# Designing a minibinder for a bacterial oxidoreductase

The target is a bacterial deazaflavin-dependent oxidoreductase of the nitroreductase family.

Target sequence: MSERPPTLVRHRPRGLLRLAFKLPVYLYRGPLASLLAWRCVILLTTIGRKTGLPRRTAVSAMRLDDRFIVFAGFAGVRADWYRNLLAHPEVVVRAGNQCWRATARVVLDPAERRALMTQMAEYSRRCGPPLVVRPLLRLLHIFDYDAEIAFALAHAEELPVVELRPHSQIPCS

Starting binder, 77 residues: HKEKLIKEMMKYLKEVLEDFQKKTGKNFSGFMEAFMEAFYQMLNDLSEEEVKEIYNYLKENPDEFIALFLYFYPFLN

The predicted pose of the binder on its target:
């Protein structure tokens, strides 16, 4: 199989959607961390490629055996966490109230990216906003989770897909 | 400056959620406290300009703040 790096480019979140991506970082504590992990949200700590400082990001993840599979579906290759882990692949993963050091591997085989995104689409049926809220978000033109999953599937071969493989359990900081 | 703006914003947004709670008859108080604290901490990490932009936007769009709240509400699933 020929390796082909992901190429998807999209705009970063703006306006209220930007807040929806930032806010989980601040909700991620105590029992709420466990609930967010149940809804497929992890905290990913990368090293800022320009600053050298830790950067925490809330991302959706599929847990597959002992790995976490994450997707840069909204910003594509422009996602800061994706670009940061390209430069520094040792990251910290928090899922609920468990934390690990992990090694990031960018999935370079487009067929493997498609297979993983197909699994994520099925896995994610419970992961988005509550079903009762989704029509409101669409009406306000804020966010359409189902459309985002469909977009990611349609572009699965170009989509950045990263495998996070834990190797050391650590205290959550 | 920024601290005063955040205090004013948090008071207003709390009223928005409390009014929503009255209208629906539902009790969100436990999660509402956690959500508002998280939102406060987030605003403290933003620039004064960003806070002003968010406040001006949410003053004109209180239903969108309610939507953001419900996005994370754990008991709707």
């Amino acid at each position: 199989m020929s390796e082909r790096p992901p190429t998807l480019v999209r705009h970063r979140p703006r306006g209220l959607l930007r807040l929806a991506f930032k806010l989980p970082v601040y909700l991620y504590r105590g029992p709420l961390a466990s609930l967010l992990a149940w809804r497929c949200v992890i905290l990913l700590t990368t090293i800022g490629r320009k600053t050298g400082l830790p950067r925490r990001t809330a991302v959706s993840a599929m847990r597959l055996d002992d790995r976490f599979i994450v997707f840069a579906g909204f910003a594509g290759v422009r996602a800061d966490w994706y670009r940061n882990l390209l430069a520094h692949p040792e990251v910290v993963v928090r899922a609920g109230n468990q934390c690990w050091r992990a090694t990031a591997r960018v999935v370079l085989d487009p067929a493997e990216r498609r297979a993983l995104m197909t699994q994520m689409a099925e896995y994610s049926r419970r992961c988005g906003p509550p079903l009762v809220v989704r029509p409101l978000l669409r009406l306000l033109h804020i966010f359409d989770y189902d459309a985002e999953i469909a977009f990611a599937l349609a572009h699965a071969e170009e989509l950045p897909v990263v495998e996070l493989r834990p190797h050391s359990q650590i205290p959550c900081s | 400056h920024k601290e005063k703006l955040i205090k004013e914003m948090m008071k207003y947004l709390k009223e928005v959620l409390e009014d929503f709670q009255k209208k629906t008859g539902k009790n969100f108080s436990g999660f509402m406290e956690a959500f508002m604290e998280a939102f406060y901490q987030m605003l403290n990490d933003l620039s004064e300009e960003e806070v002003k932009e968010i406040y001006n936007y949410l003053k004109e769009n209180p239903d969108e703040f309610i939507a953001l709240f419900l996005y994370f509400y754990p008991f709707l699933n």

The target site is mostly helical and hydrophobic. One stretch supplies Leu16, Leu19, Ala20, Leu23, Pro24, Tyr26 and Leu27, and another supplies Val133, Leu137, Ile142 and Phe143. Lys22, Arg29 and Arg39 add positive charge. The binder meets this surface mainly with helices 2 and 4.

Every structure and binding outcome here comes from computation rather than experiment.

## Mutant 1

On the binder, Phe31 rests against target Leu32, Glu64 against Leu16, Leu140 and Ile142, and Phe72 against Ala20, Leu23, Pro24 and Leu27. What do F31I, E64A and F72L do together?

Result: A large predicted loss. Ile31 and Ala64 only graze the target, and Leu72 no longer reaches its Ala20. Smaller side chains probably fill the interface less well, though no single swap can be blamed.

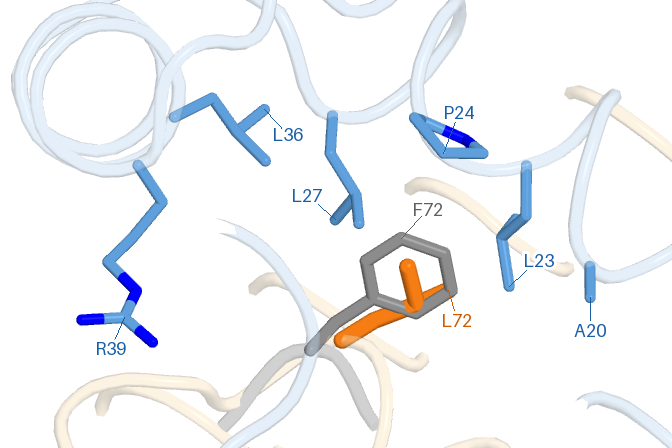
F72L, with the old side chain gray, the new one orange, and target residues including Ala20, Leu23, Pro24 and Leu27 blue. Throughout, dashed lines are the polar contacts of just the one model drawn; only those that persist from model to model count as bonds in the text.

## Mutant 2

Binder Tyr71 touches target Pro129, Leu137 and Phe143 and makes a backbone hydrogen bond with Arg39. Binder Glu64 meets target Leu16, Leu140 and Ile142, while binder Asn44 has no lasting partner. How do N44Q, E64D and Y71F fare?

Result: Predicted binding is reduced. Phe71 keeps the ring's contacts but loses the hydrogen bond, and Asp64 retains only target Leu16. Either change could contribute.

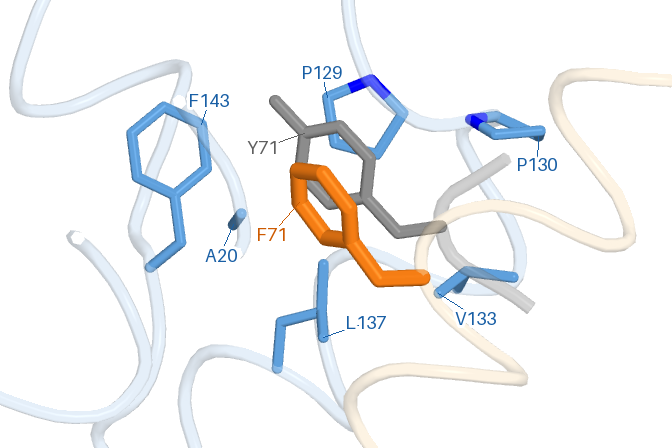
Y71F near target Pro129, Leu137 and Phe143.

## Mutant 3

Ala38, in binder helix 2, lies against target Tyr26 and Leu27. What happens with A38F?

Result: The mutant is a far poorer predicted binder, with no reliable placement on the target. A phenyl ring probably cannot fit where a methyl group sits so closely.

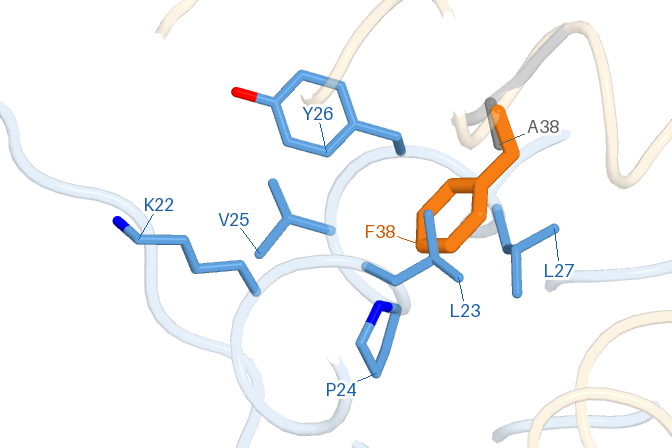
A38F overlaid on the earlier pose, near target Tyr26 and Leu27.

## Mutant 4

Ala34, a turn earlier in that helix, brushes target Leu27, Arg29 and Leu32. What does A34E do?

Result: Predicted binding is essentially unchanged. Glu34 forms a salt bridge with target Arg29 and leans on Leu32, but the cost of taking water away from the charges may offset their attraction.

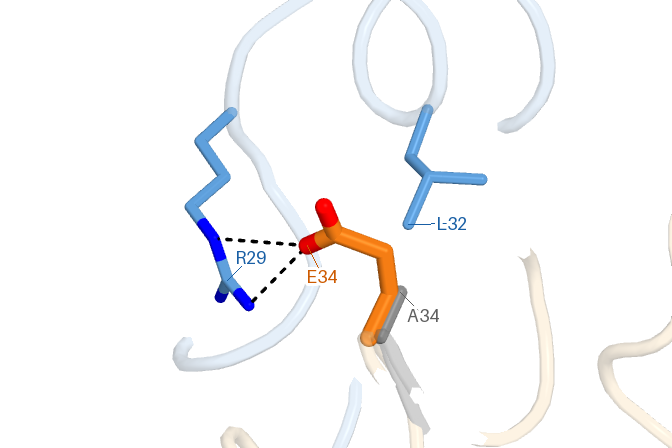
A34E beside target Arg29 and Leu32.

## Mutant 5

Binder Phe31 contacts target Leu32, Gln41 contacts Tyr26, and Phe72 covers the patch around Ala20 and Leu23. What follows from F31I, Q41M and F72M?

Result: Predicted binding is greatly reduced. Met41 stays on target Tyr26, but Ile31 loses its contact and Met72 misses Ala20. Removing the two aromatic rings is a plausible cause, shared with mutant 1.

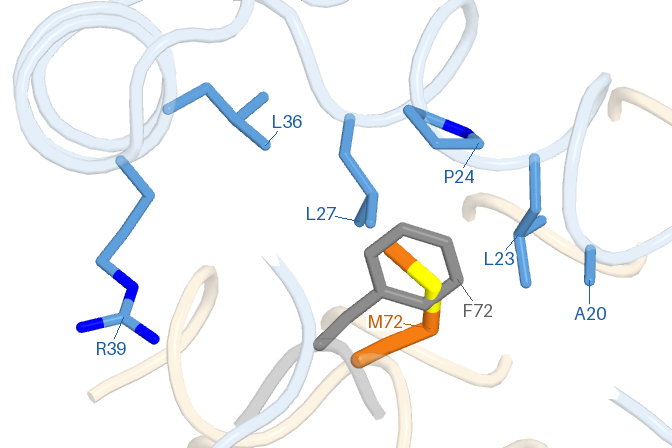
F72M among target Ala20, Leu23, Pro24 and Leu27.

## Mutant 6

What does Q41M do alone, at the spot where binder Gln41 meets target Tyr26?

Result: Predicted binding stays about level, so the starting binder remains the best design so far. Met41 keeps the contact, and binder Glu37 gains a salt bridge with target Arg29. This suggests that mutant 5's loss comes from one or both phenylalanine swaps.

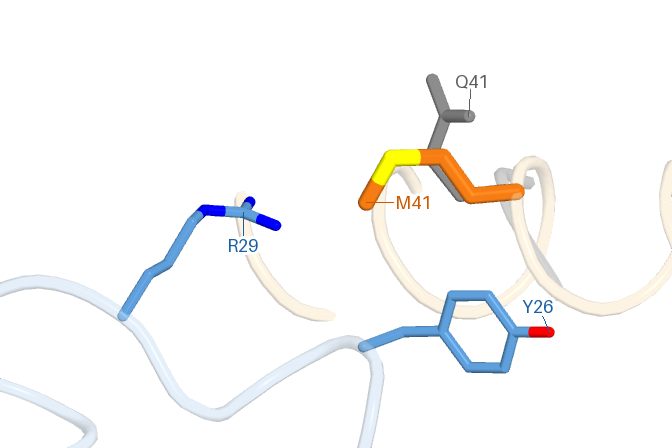
Q41M beside target Tyr26 and Arg29.

## Mutant 7

In binder helix 4, Pro74 touches target Leu35, and Tyr71 engages target Arg39, Pro129, Leu137 and Phe143. What if Y71F and P74L join Q41M, the swap beside target Tyr26?

Result: A large predicted gain, and all three swaps are carried forward. The binder shifts, placing Leu74 on target Val133 and Phe71 on Leu137, Ile142 and Phe143. Binder Phe75 picks up target Leu36, while binder Phe31 leaves target Leu32.

Replacing proline may relax the helix and let its hydrophobic face settle better. P74L is the only previously untried swap here, but it may depend on its companions.

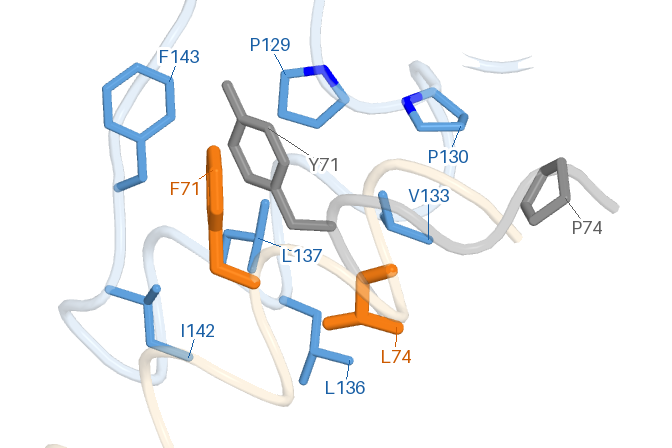
Y71F and P74L near target Val133, Leu137, Ile142 and Phe143.

## Mutant 8

Binder Phe35 sits on target Leu23, and Ala38 on Tyr26 and Leu27. Binder Leu46 and Glu50 lightly touch target Lys22 and Arg18, respectively. How do F35L, A38L, L46R and E50N fare?

Result: A large predicted loss, with no dependable bound arrangement. Crowding at binder position 38 would agree with mutant 3, although the other swaps may contribute.

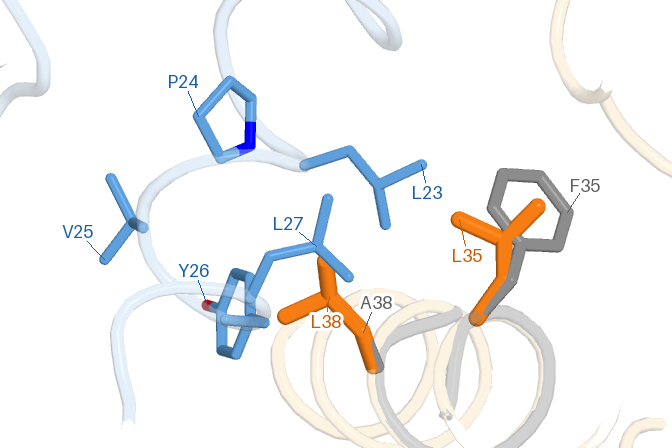
A38L and F35L overlaid on the earlier pose, near target Leu23, Tyr26 and Leu27.

## Mutant 9

Binder Asp45 hydrogen-bonds to target Tyr26, Phe72 covers the Ala20 patch, and Leu74 meets Val133. What comes of D45Y, F72G and L74M?

Result: Predicted binding is sharply reduced, and the binder's placement is uncertain. Glycine removes a central ring and tends to destabilize helices, so F72G is a suspect, as is replacing the hydrogen-bonding aspartate.

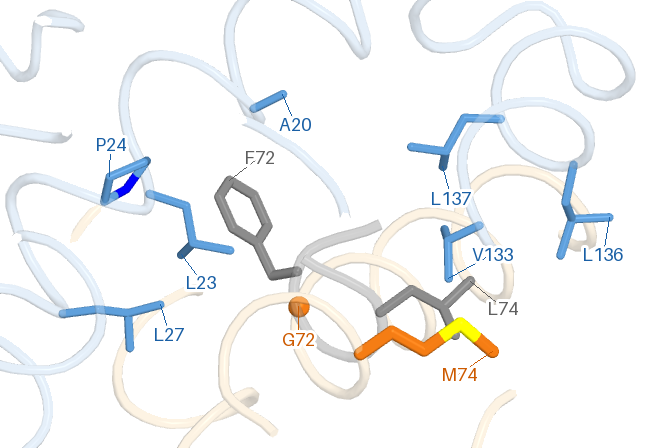
F72G and L74M with target Ala20, Leu23, Val133 and Leu137.

## Mutant 10

In the shifted binder, Ala34 skims target Leu27 and Leu32. What does A34E do in this setting?

Result: Again, predicted binding is about the same. The salt bridge to target Arg29 and the contact with Leu32 reappear, but seem to add little in either pose. The swap is set aside.

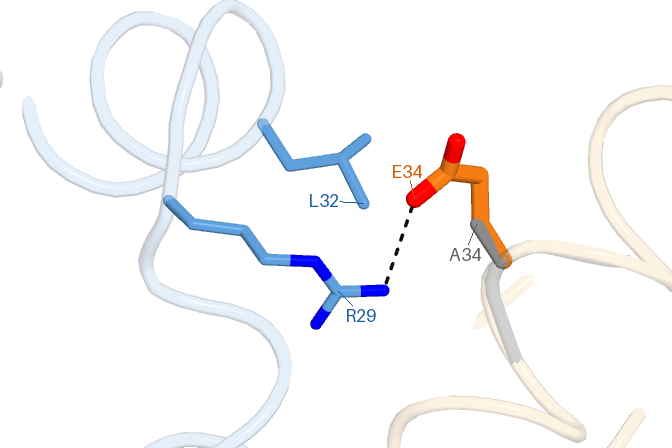
A34E with target Arg29 and Leu32.

## Mutant 11

Binder Phe39 lies on target Leu19 and Leu23, Asp45 bonds to Tyr26, and Phe72 covers the Ala20 patch. Binder Phe75 nestles among target Leu36, Arg39, Val41, Gly128 and Pro129. What do F39I, D45W, F72V and F75W yield?

Result: A much poorer predicted binder, for which no trustworthy complex emerges. The smaller residues may leave gaps and the tryptophans may crowd their neighbors, but these effects cannot be separated.

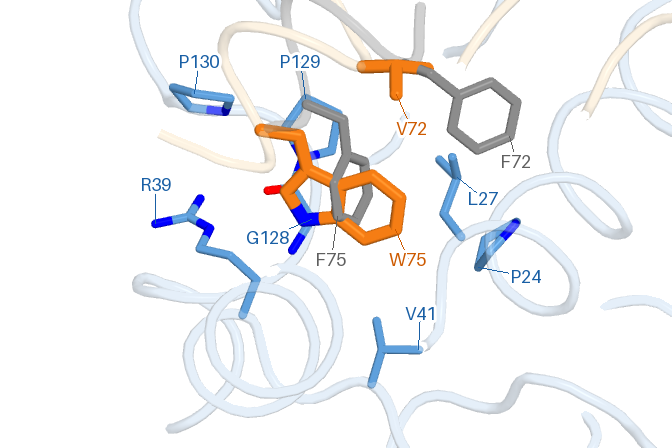
F75W and F72V near target Pro24, Leu27, Arg39, Val41 and Pro129.

## Mutant 12

Binder Phe39 and Phe72 both press on target Leu23 and its neighbors, and binder Glu64 touches target Leu16. What is the effect of F39V, E64M and F72M?

Result: The predicted loss is large. Met64 keeps target Leu16, but Val39 gives up Leu19 and Met72 gives up Leu23. Hydrophobic character alone seems insufficient, and the breadth of one or both rings probably matters.

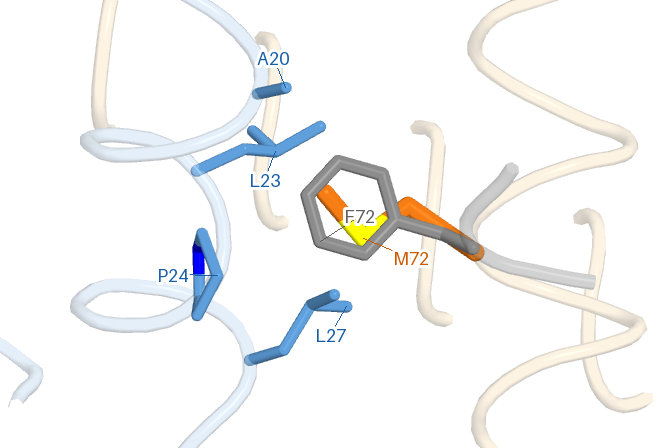
F72M facing target Ala20, Leu23, Pro24 and Leu27.

## Mutant 13

Ile54, in binder helix 3, rests on target Leu19. How does I54H fare?

Result: Predicted binding is improved, making this the best design so far. His54 still touches target Leu19, and neighboring binder Glu53 gains a salt bridge with target Arg18. A more polar ring may suit this spot near a charged residue, though its own contact does not explain the gain.

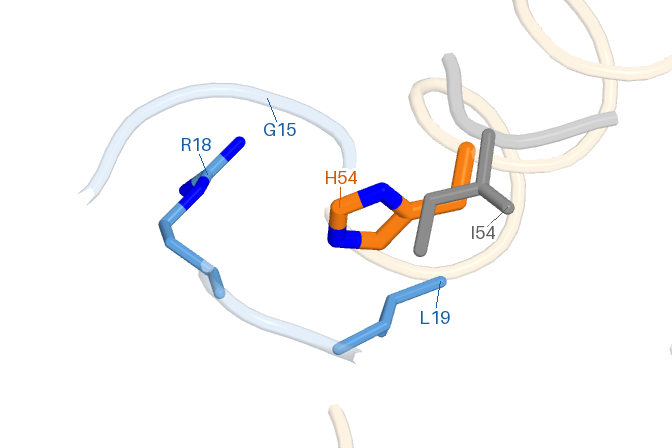
I54H near target Gly15, Arg18 and Leu19.

## Mutant 14

Ala67, in binder helix 4, just reaches target Ile142. What does A67K bring?

Result: No appreciable change in predicted binding, so alanine stays. Lys67 makes fuller contact with target Ile142, probably through its hydrocarbon stem, but restraining such a flexible chain may cancel the benefit.

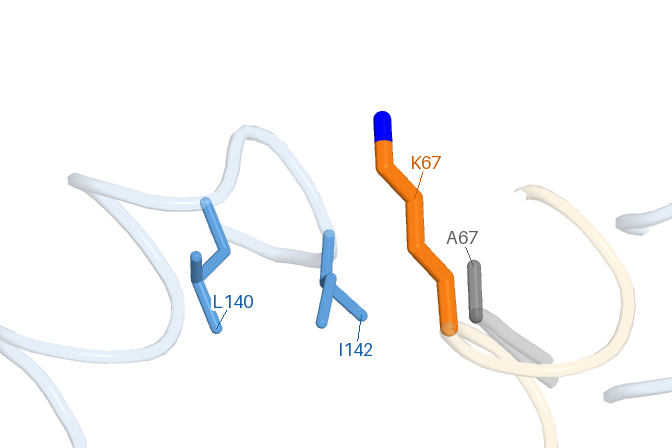
A67K beside target Leu140 and Ile142.

## Mutant 15

Glu37, in binder helix 2, forms a salt bridge with target Arg29. What happens when E37K reverses its charge?

Result: Predicted binding is roughly unchanged, and the swap is not kept. Lys37 lies against target Arg29 despite their like charges. As with A34E, charge pairing here appears to count for little, perhaps because water screens it.

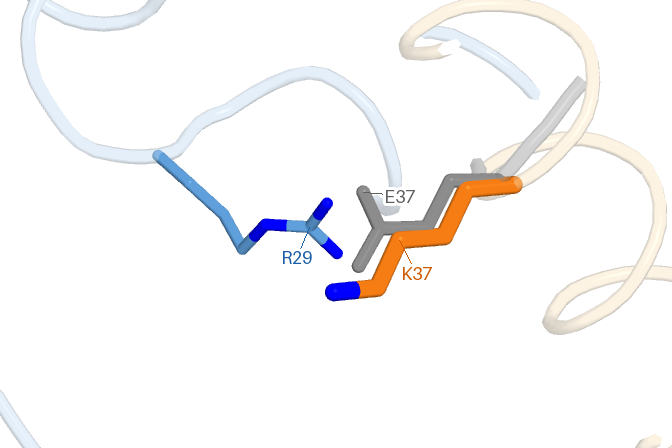
E37K next to target Arg29.

## Mutant 16

Binder Glu64 grazes target Leu16, and Ala67 grazes Ile142. Binder Phe65 and the terminal Asn77 have no consistent target partners. What do E64D, F65Y, A67K and N77L do together?

Result: This is a better predicted binder, and all four swaps are kept. Binder Tyr65 and Tyr57 now rest on target Leu16, which Asp64 only brushes. Lys67 meets target Ile142, and Leu77 lightly touches Pro130 and Val133. Since A67K alone is neutral, fuller coverage of target Leu16 is a plausible explanation, but the gain belongs to the combination.

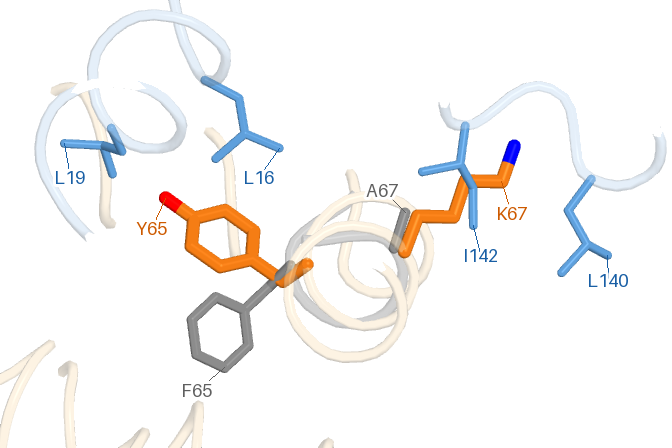
A67K and F65Y near target Leu16, Leu19, Leu140 and Ile142.

## Mutant 17

Ile66, in binder helix 4, makes no sustained contact with the target. What does I66V do?

Result: Predicted binding holds about steady, and isoleucine is retained. Val66 also stays clear of the target, which probably explains why losing a methylene group matters so little.

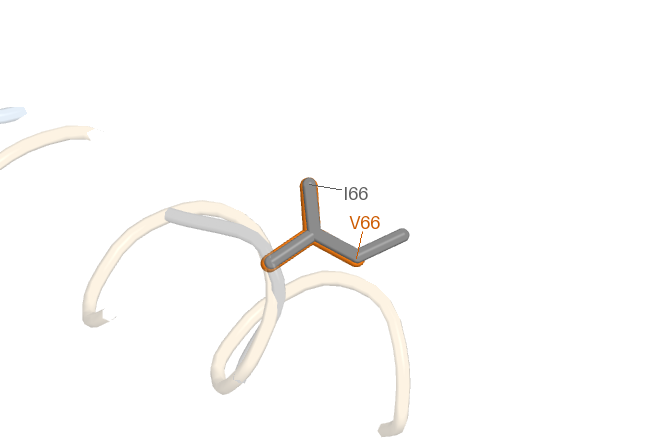
I66V, with no target residue close enough to show.

## The final design

Mutant 16 is the best design overall and a far better predicted binder than the start, with a confidently modelled interface. It carries Q41M, I54H, E64D, F65Y, A67K, Y71F, P74L and N77L.

Final sequence: HKEKLIKEMMKYLKEVLEDFQKKTGKNFSGFMEAFMEAFYMMLNDLSEEEVKEHYNYLKENPDDYIKLFLFFYLFLL

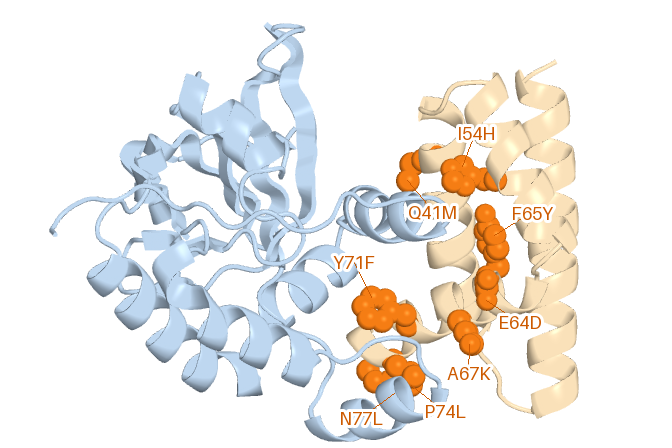
The final complex, with the target pale blue, the binder pale orange and the changed side chains as orange spheres.

## What does this target want from a binder?

The predictions favor broad hydrophobic coverage of the target helix from Leu19 to Leu27, supplied by binder Phe35, Phe39, Met42, Leu68 and Phe72. Around target Tyr26, they favor a small residue at binder position 38, with Met41 alongside and Asp45 providing a hydrogen bond.

At the end of binder helix 4, the favored set is nonpolar: Phe71 and Leu74 face the target's Val133 to Phe143 region, while Phe75 and Leu76 gather around its Leu36. Polar rings appear to suit binder positions 54, 57 and 65, where histidine meets target Leu19 and two tyrosines meet Leu16.

The predictions argue against bulk at binder position 38 and against shrinking the interface phenylalanines. Every mutant lacking Phe72 shows a large predicted loss, although each has other swaps too. Charge pairing with target Arg29 makes little predicted difference, so close hydrophobic fit deserves attention first.